The target was a STAS domain protein from Mycobacteriaceae.

Target sequence: MASRRRYEHAVRLTCHWPTASVAVISAHGAIDASNAGRMTDHAVAHVSRCRALVLDLRDLNFFGTEGFSALHRVSVSCARIGTRWAVVPGAAVTRVLRVCGPQCSLPTAHTVEAASATFADLPVRPPH

Starting binder sequence: SMIEELKKAVKLFKKKGEEKSAKEAEELIKYIEENEGKIKKGRIKMPKGVNIGSDDLLRAVLKAEDKGLNVSPHIKILRKIVKIRMKIDKLIN

Predicted complex (target, then binder):
Amino acid sequence: MASRRRYEHAVRLTCHWPTASVAVISAHGAIDASNAGRMTDHAVAHVSRCRALVLDLRDLNFFGTEGFSALHRVSVSCARIGTRWAVVPGAAVTRVLRVCGPQCSLPTAHTVEAASATFADLPVRPPH
Amino acid sequence: SMIEELKKAVKLFKKKGEEKSAKEAEELIKYIEENEGKIKKGRIKMPKGVNIGSDDLLRAVLKAEDKGLNVSPHIKILRKIVKIRMKIDKLIN
């Protein structure tokens, strides 16, 4: 079996805005020590631009301990700025939250639609 | 590796005057080094050597859990590492 190229298992991050106030960041692939910082940086770049941030992690096939630490850093950033947020964890992330998670409480939702609906009435964050 | 990460944490905690946190990290290093065989014999096998990463341990824990094995001691190691990372994050803002 020829080995697959490593970029086929890298994380892919995308963003869409179901409303002017809510950003949804989606991750596909795997999150480990090599790329957890990319997830943090991408999420944090959106924190001041939205009233609510949804991290859709349902499609990850692996989520490591550095990924959990990265979610904690996002939590801190959201609290500091006053941005609301939720994680949609999927199977891989749910297992890791159970193993690692008693140290912090992360807000979760079962679907992106449920999370987005919770935030739908938030006003647009003013520019600057 | 977990051991290398924890040694860096000890250096940082000592540099910042966080002696209790440095001692906790040192104790975890000692526990991992002294208990590698017990961890392997108890409930799950770990990859060889003291230089395993926390994700290597996590993968082993998840596989063992799927087989119904008791992973409680191994989960405690993972939680302590995560707690130390959170302390470092708070320390360096």
């Amino acid at each position: 079996m020829a080995s697959r190229r490593r970029y086929e298992h890298a994380v892919r991050l995308t963003c869409h805005w179901p409303t002017a106030s809510v950003a949804v960041i989606s991750a596909h692939g795997a999150i480990d020590a090599s790329n957890a910082g990319r997830m943090t940086d991408h999420a944090v770049a959106h924190v001041s631009r939205c009233r609510a941030l949804v991290l859709d992690l349902r499609d990850l096939n692996f989520f490591g301990t550095e990924g959990f630490s990265a979610l904690h850093r996002v939590s801190v950033s959201c609290a500091r700025i006053g941005t609301r947020w939720a994680v949609v964890p999927g199977a891989a992330v749910t297992r890791v939250l159970r193993v690692c998670g008693p140290q912090c409480s992360l807000p979760t939702a079962h679907t992106v639609e449920a999370a987005s609906a919770t935030f739908a009435d938030l006003p647009v964050r003013p520019p600057h | 590796s977990m051991i290398e990460e924890l040694k860096k944490a000890v250096k940082l905690f000592k540099k910042k005057g966080e002696e209790k946190s440095a001692k906790e990290a040192e104790e975890l290093i000692k526990y991992i080094e002294e208990n590698e065989g017990k961890i392997k014999k108890g409930r799950i096998k770990m990859p060889k050597g003291v230089n395993i990463g926390s994700d290597d341990l996590l993968r082993a824990v998840l596989k063992a859990e799927d087989k119904g094995l008791n992973v409680s001691p191994h989960i405690k190691i993972l939680r302590k590492i995560v707690k130390i990372r959170m302390k470092i994050d708070k320390l360096i803002n």

All structures and effects on binding described here came from computation, and none was tested by experiment.

When Arg79 to Asn, Val82 to Leu and Arg85 to Glu were put into the starting binder's fourth helix, predicted affinity fell sharply. Arg85 had formed a salt bridge with target Glu66 and a hydrogen bond to target Thr65. Glu85 lost both and set a negative charge beside Glu66, a likely source of repulsion. The shorter Asn79 kept a hydrogen bond to the target's Val99 backbone but lost the one to Arg98, while Leu82 touched target Phe68 and Cys100 as valine had. The starting design remained the running best.

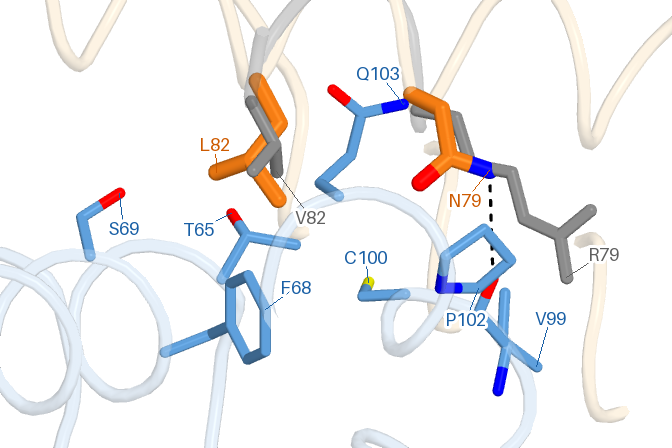
Arg79 to Asn and Val82 to Leu near target Phe68, Val99 and Cys100, with old side chains in gray, new ones in orange and target residues in blue. Each close-up shows one of several predicted models, with close polar atoms joined by dashes; only those that persist from model to model count as bonds in the text.

Arg79 to Ile with Arg85 to Phe: a much worse predicted binder. The complex could not be modeled with confidence, so the new contacts were unknown. Neither hydrophobic side chain could have supplied the arginines' hydrogen bonds or the salt bridge to target Glu66.

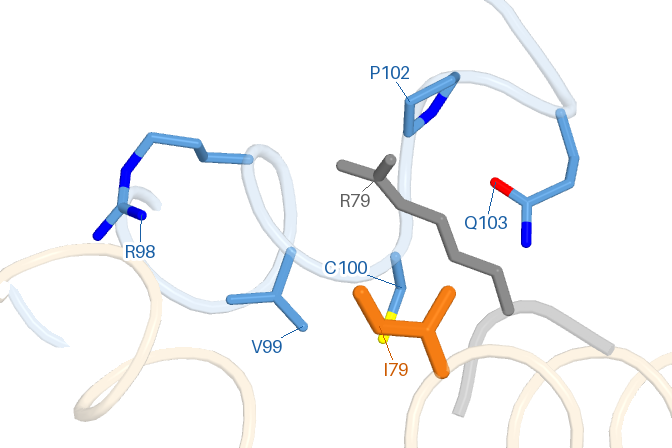
Arg79 to Ile, laid onto the earlier pose, near target Arg98, Val99 and Cys100.

With Glu65 to Met, Ile75 to Thr and Val82 to Leu, the binder was expected to bind the target better. Met65, in the third helix, gave up salt bridges to target Arg95 and Arg98 and lay against target Val99, which binder Thr75 still touched and binder Val61 now reached. Leu82 added target Thr65 to its contacts with Phe68 and Cys100, and binder Arg85 gained hydrogen bonds to target Ser69 and the Thr65 backbone. Fuller nonpolar packing may have outweighed the lost charge pairs, though no edit was tested alone. All three were carried forward in the new running best.

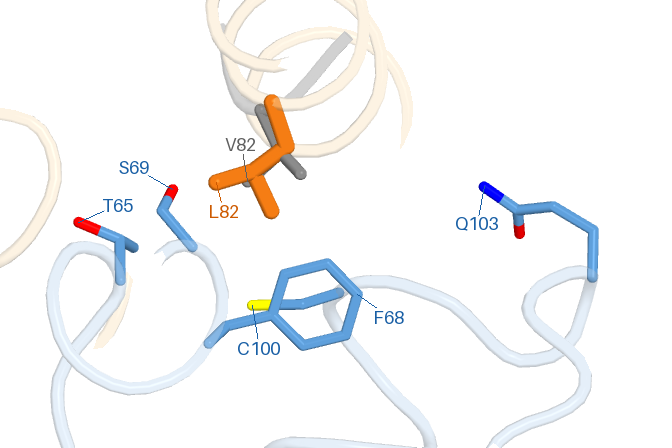
Val82 to Leu beside target Thr65, Phe68 and Cys100.

When Ser54 to Tyr, Leu78 to Lys and Arg79 to Lys were introduced, modeled affinity dropped steeply. No reliable pose emerged. Binder Ser54 had hydrogen-bonded to target Thr65, where a tyrosine ring may have been too bulky. Leu78 had only grazed target Thr65 and Val99, neither of which offered lysine an opposite charge. Lys79 preserved the charge of arginine but lacked its broad hydrogen-bonding head.

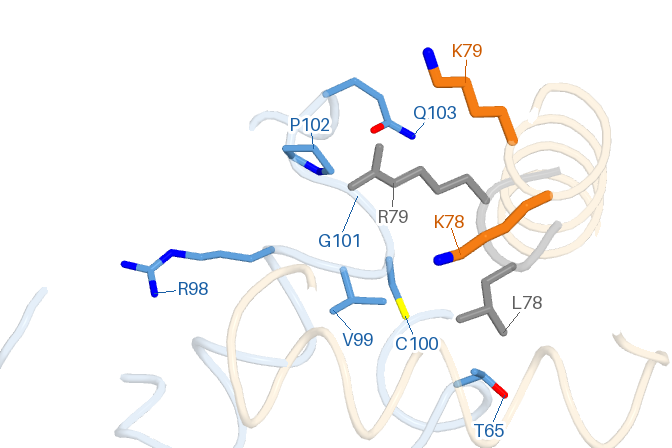
Arg79 to Lys and Leu78 to Lys, laid onto the earlier pose, near target Thr65, Arg98 and Val99.

Met65 to Glu and Arg85 to Gln: far weaker binding in the prediction. Binder Glu65 traded its contact with target Val99 for a restored salt bridge to Arg98. Gln85 made no lasting contact, leaving target Thr65, Glu66 and Ser69 without the arginine's bonds, and binder Ser54 also lost hold of Thr65. Since the starting design had managed with Glu65, the shorter, neutral residue at 85 was the likelier cause.

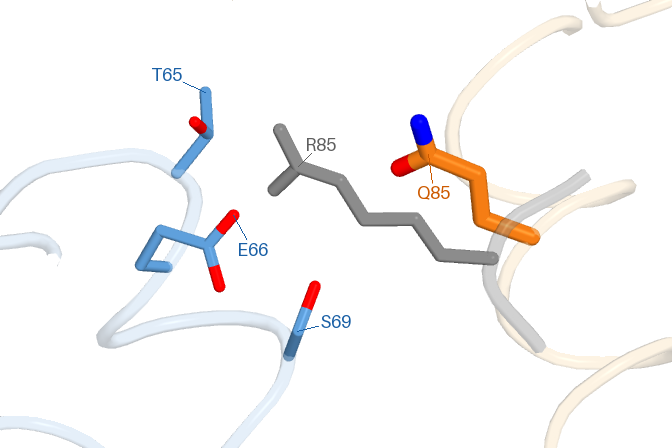
Arg85 to Gln beside target Thr65, Glu66 and Ser69.

Given Asp66 to Glu, Thr75 to Trp and Arg85 to Gln, the binder was predicted to bind much worse. Its placement on the target was uncertain. Binder Asp66 had paired with target Arg95, which glutamate could in principle also do, whereas tryptophan brought a large ring to the spot where Thr75 had met target Val99. The charge facing target Glu66 was again removed.

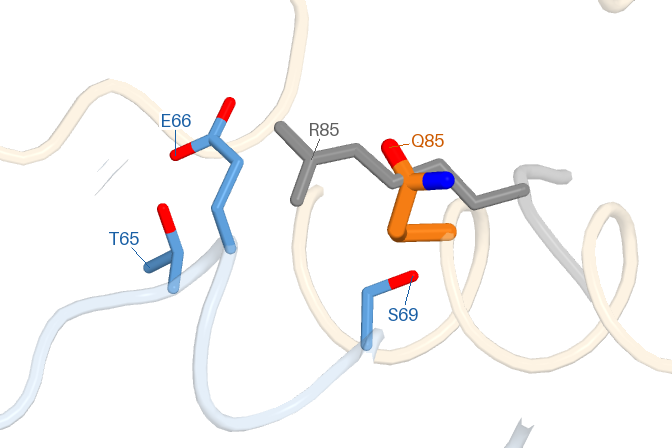
Arg85 to Gln with target Thr65, Glu66 and Ser69.

Once Asp66 to Glu and Arg85 to Thr were put into the binder, computed affinity fell a long way. This model also gave no trustworthy pose. Threonine was uncharged and probably too short to span target Thr65, Glu66 and Ser69 as arginine had, although the longer acid facing target Arg95 could have contributed.

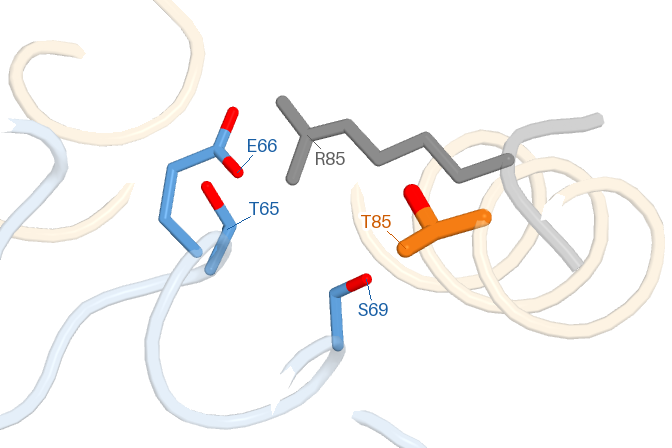
Arg85 to Thr near target Thr65, Glu66 and Ser69.

Glu33 to Lys plus Leu82 to Phe: a far poorer binder, as modeled. Position 33, in the second helix, had no stable contact with the target before or after. Phe82 kept target Thr65 and Cys100 but lost Phe68, and the binder's third helix shed packing at Ser54, Asp55 and Leu58. The rigid ring probably fitted this patch less well than leucine, though an indirect effect of the charge reversal was not excluded.

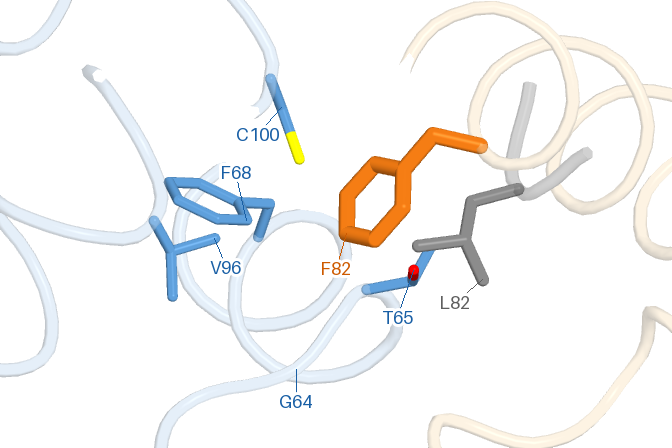
Leu82 to Phe, with the old binder laid onto the new pose, near target Thr65, Phe68 and Cys100.

With Leu62 to Glu and Leu78 to Val in place, the binder was expected to bind considerably worse. The prediction did not settle on a convincing complex. Binder Leu62 had rested against target Arg95 and shared a backbone hydrogen bond with it. Glutamate might have seemed a good partner for arginine, but it removed a nonpolar surface, while Val78 shortened a side chain that scarcely reached the target. Either edit could also have loosened the binder's own fold.

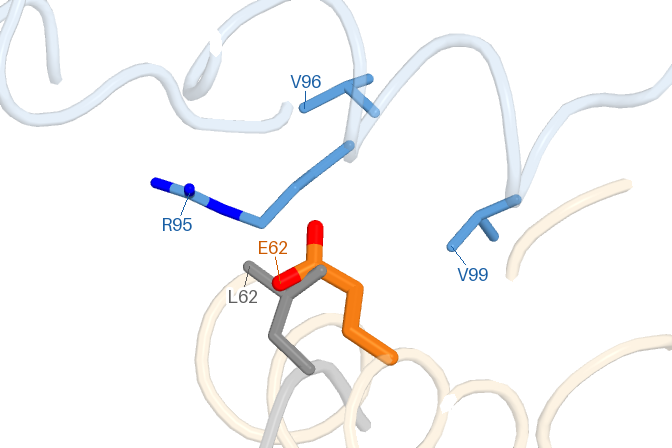
Leu62 to Glu near target Arg95, Val96 and Val99.

When Leu58 to Pro, Asp66 to Ser and Met86 to Gln were made, predicted affinity declined steeply. The resulting pose was too uncertain to interpret. Binder Leu58 had covered target Gly64, Thr65, Val96 and Val99, and proline may have distorted the third helix there. Ser66 could not keep the salt bridge to target Arg95, and Gln86 put a polar group where methionine had met the rings of target Phe68 and His72.

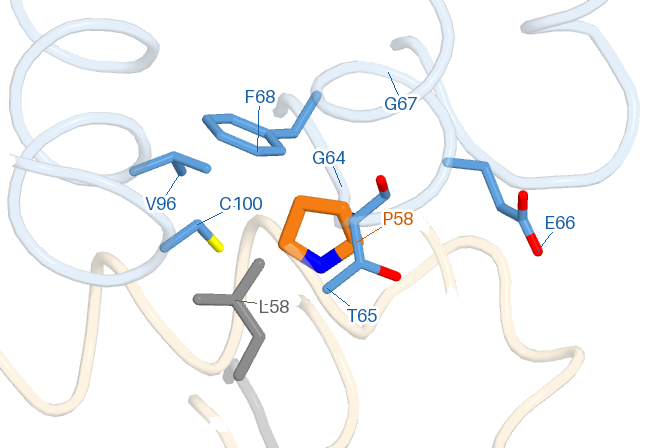
Leu58 to Pro, laid onto the earlier pose, near target Gly64, Thr65 and Val96.

Arg79 to Phe and Lys83 to Ile: a much weaker binder by prediction. No dependable arrangement of the chains was found. Phenylalanine could not replace the hydrogen bonds from binder Arg79 to the backbone of target Arg98 and Val99. Lys83 had only brushed target Gln103, which made position 79 the stronger suspect.

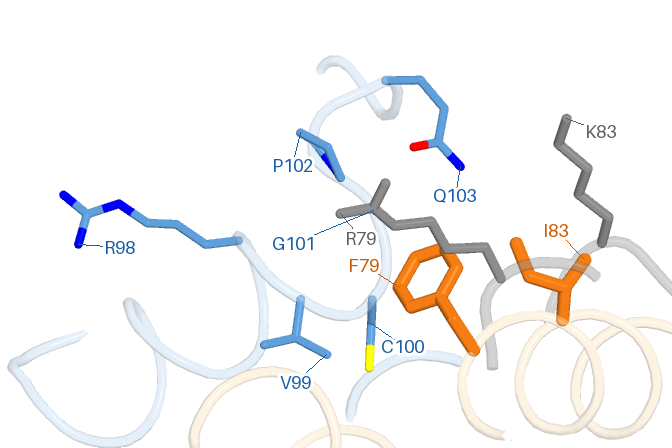
Arg79 to Phe and Lys83 to Ile, laid onto the earlier pose, near target Arg98, Val99 and Gln103.

Carrying Leu58 to Ile and Asp89 to Gly, the binder was predicted to bind the target better. Ile58 kept target Gly64 and Thr65 and exchanged Val96 and Val99 for Phe62. Binder Leu82 picked up both valines, and Leu78 packed against Val99 as Val61 and Met65 left it. Late in the fourth helix, Gly89 gave up a salt bridge to target Arg73 but made backbone hydrogen bonds to Ser69 and Arg73, perhaps because the missing side chain allowed a closer approach. The two effects could not be separated, and both edits were kept in the new running best.

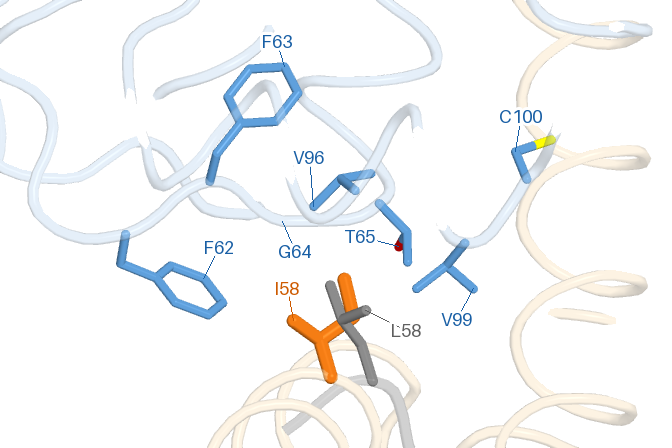
Leu58 to Ile beside target Phe62, Gly64 and Thr65.

When Leu82 to Met, Lys83 to Leu and Lys90 to Arg went into the binder, modeled affinity fell heavily. Met82 retained target Thr65 and Val99 but lost Phe68, Val96 and Cys100, suggesting that the unbranched chain filled the patch poorly. Leu83 touched target Cys100 but gave up the hydrogen bond that lysine now made to Gln103. Arg90 shifted from target Val76 to His72, and binder Gly89 lost its bond to target Arg73.

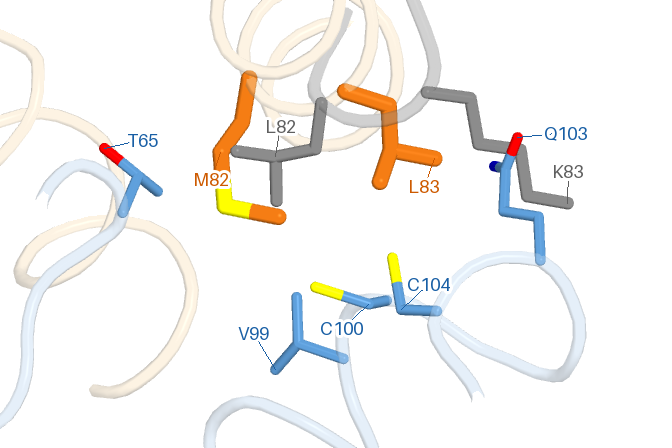
Leu82 to Met and Lys83 to Leu, with the old binder laid onto the new pose, near target Val99, Cys100 and Gln103.

Asp55 to Glu with Gly89 to Asp: a far worse binder in the model. Asp55, in the third helix, had sat against target Phe62 and Gly64 and hydrogen-bonded to the Thr65 backbone. The longer Glu55 instead lay against target Glu66, bringing like charges together. Asp89 lost the backbone bonds without recovering its salt bridge, and merely grazed target His72. Earlier running bests had carried Asp89, so Glu55 probably accounted for much of the drop.

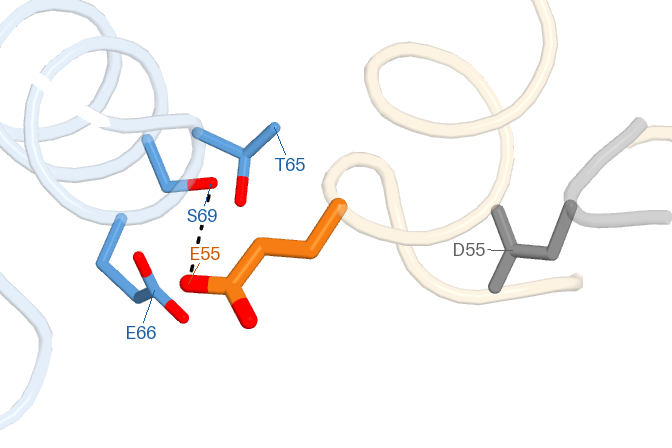
Asp55 to Glu, with the old binder laid onto the new pose, near target Thr65, Glu66 and Ser69.

After Arg85 to Thr, Met86 to Asn and Ile92 to Trp, the binder was expected to bind much less well. Its position could not be established reliably. Besides removing the partner of target Glu66, the edits put a short polar residue where Met86 had met target His72 and Cys104. They also placed a bulky ring in the terminal loop, where Ile92 had touched target Arg73 and Val76.

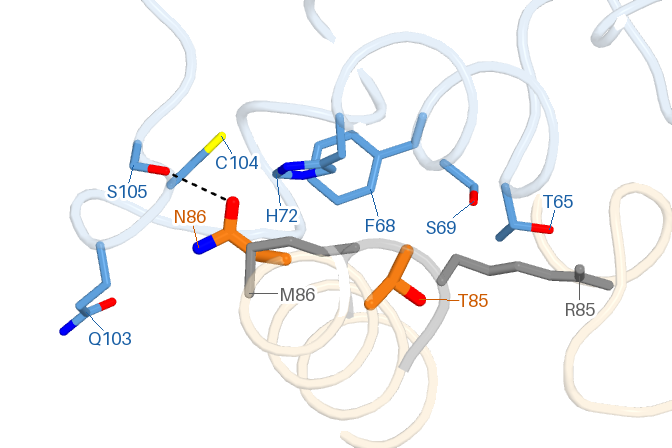
Arg85 to Thr and Met86 to Asn near target Thr65, Ser69, His72 and Cys104.

When Asp55 to His, Arg59 to Pro and Leu91 to Phe were combined, computed affinity dropped markedly. The model offered no credible pose. Histidine may have been too large for the site of binder Asp55 beside target Gly64, and proline risked bending the helix where Arg59 had rested on target Phe62. Binder Leu91 had hardly touched target Arg73, so its contacts explained little.

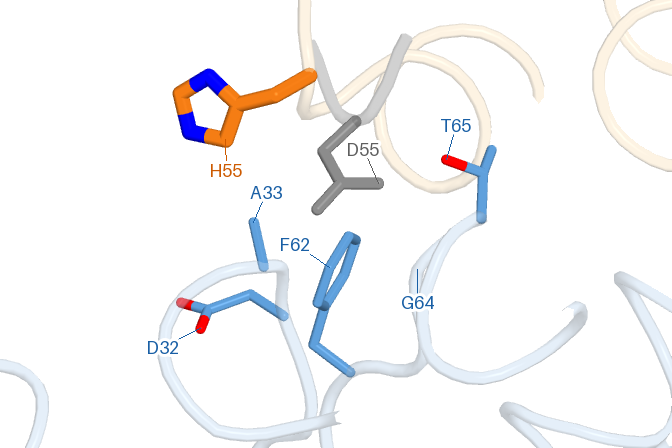
Asp55 to His, laid onto the earlier pose, near target Phe62, Gly64 and Thr65.

Arg79 to His, Leu82 to Met and Ile88 to Thr: much weaker predicted binding. The docking was again doubtful. Histidine probably lacked the reach of binder Arg79 toward the target's Val99 backbone, and methionine at 82 had already been associated with lost packing. Binder Ile88 had made only glancing contact with target Ser69 and Arg73.

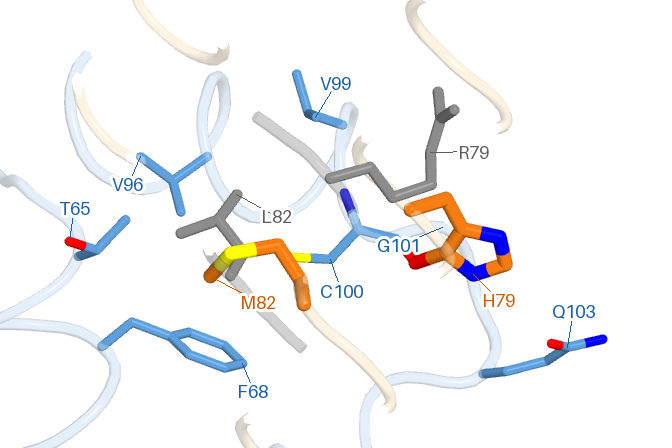
Leu82 to Met and Arg79 to His near target Phe68, Val96, Val99 and Cys100.

The best design overall carried Leu58 to Ile, Glu65 to Met, Ile75 to Thr, Val82 to Leu and Asp89 to Gly. It was predicted to bind better than the start, with a confidently modeled interface.

Final binder sequence: SMIEELKKAVKLFKKKGEEKSAKEAEELIKYIEENEGKIKKGRIKMPKGVNIGSDDLIRAVLKAMDKGLNVSPHTKILRKILKIRMKIGKLIN

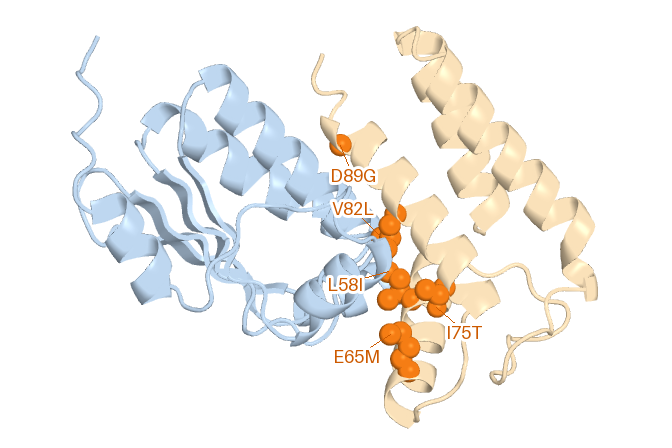
The final complex, with the target in pale blue, the binder in pale orange and side chains that differed from the start as orange spheres.

The predictions favored a nonpolar center with polar anchors around it, although edits always came in groups and every single-position preference was an inference. Binder Leu82 covered target Thr65, Phe68, Val96, Val99 and Cys100, supported by Leu78 on Val99 and Ile58 on Phe62, Gly64 and Thr65. Branched aliphatic side chains suited this center, while designs with phenylalanine or methionine at 82 fared much worse.

The anchors were binder Arg85, paired with target Glu66, and binder Arg79, bonded to the target's Val99 backbone. Every design that replaced either was predicted to be far weaker. The favored design also kept short polar residues, Ser54 and Asp55, at target Thr65, with Leu62 and Asp66 at target Arg95. Along the fourth helix, Lys83 bonded to target Gln103, Met86 packed against His72, and Gly89 offered its backbone to Ser69 and Arg73. The original salt bridges from binder positions 65 and 89 were dispensable in the models. The predictions argued against acids reaching toward target Glu66, prolines in the third helix, and bulky rings in place of small contact residues.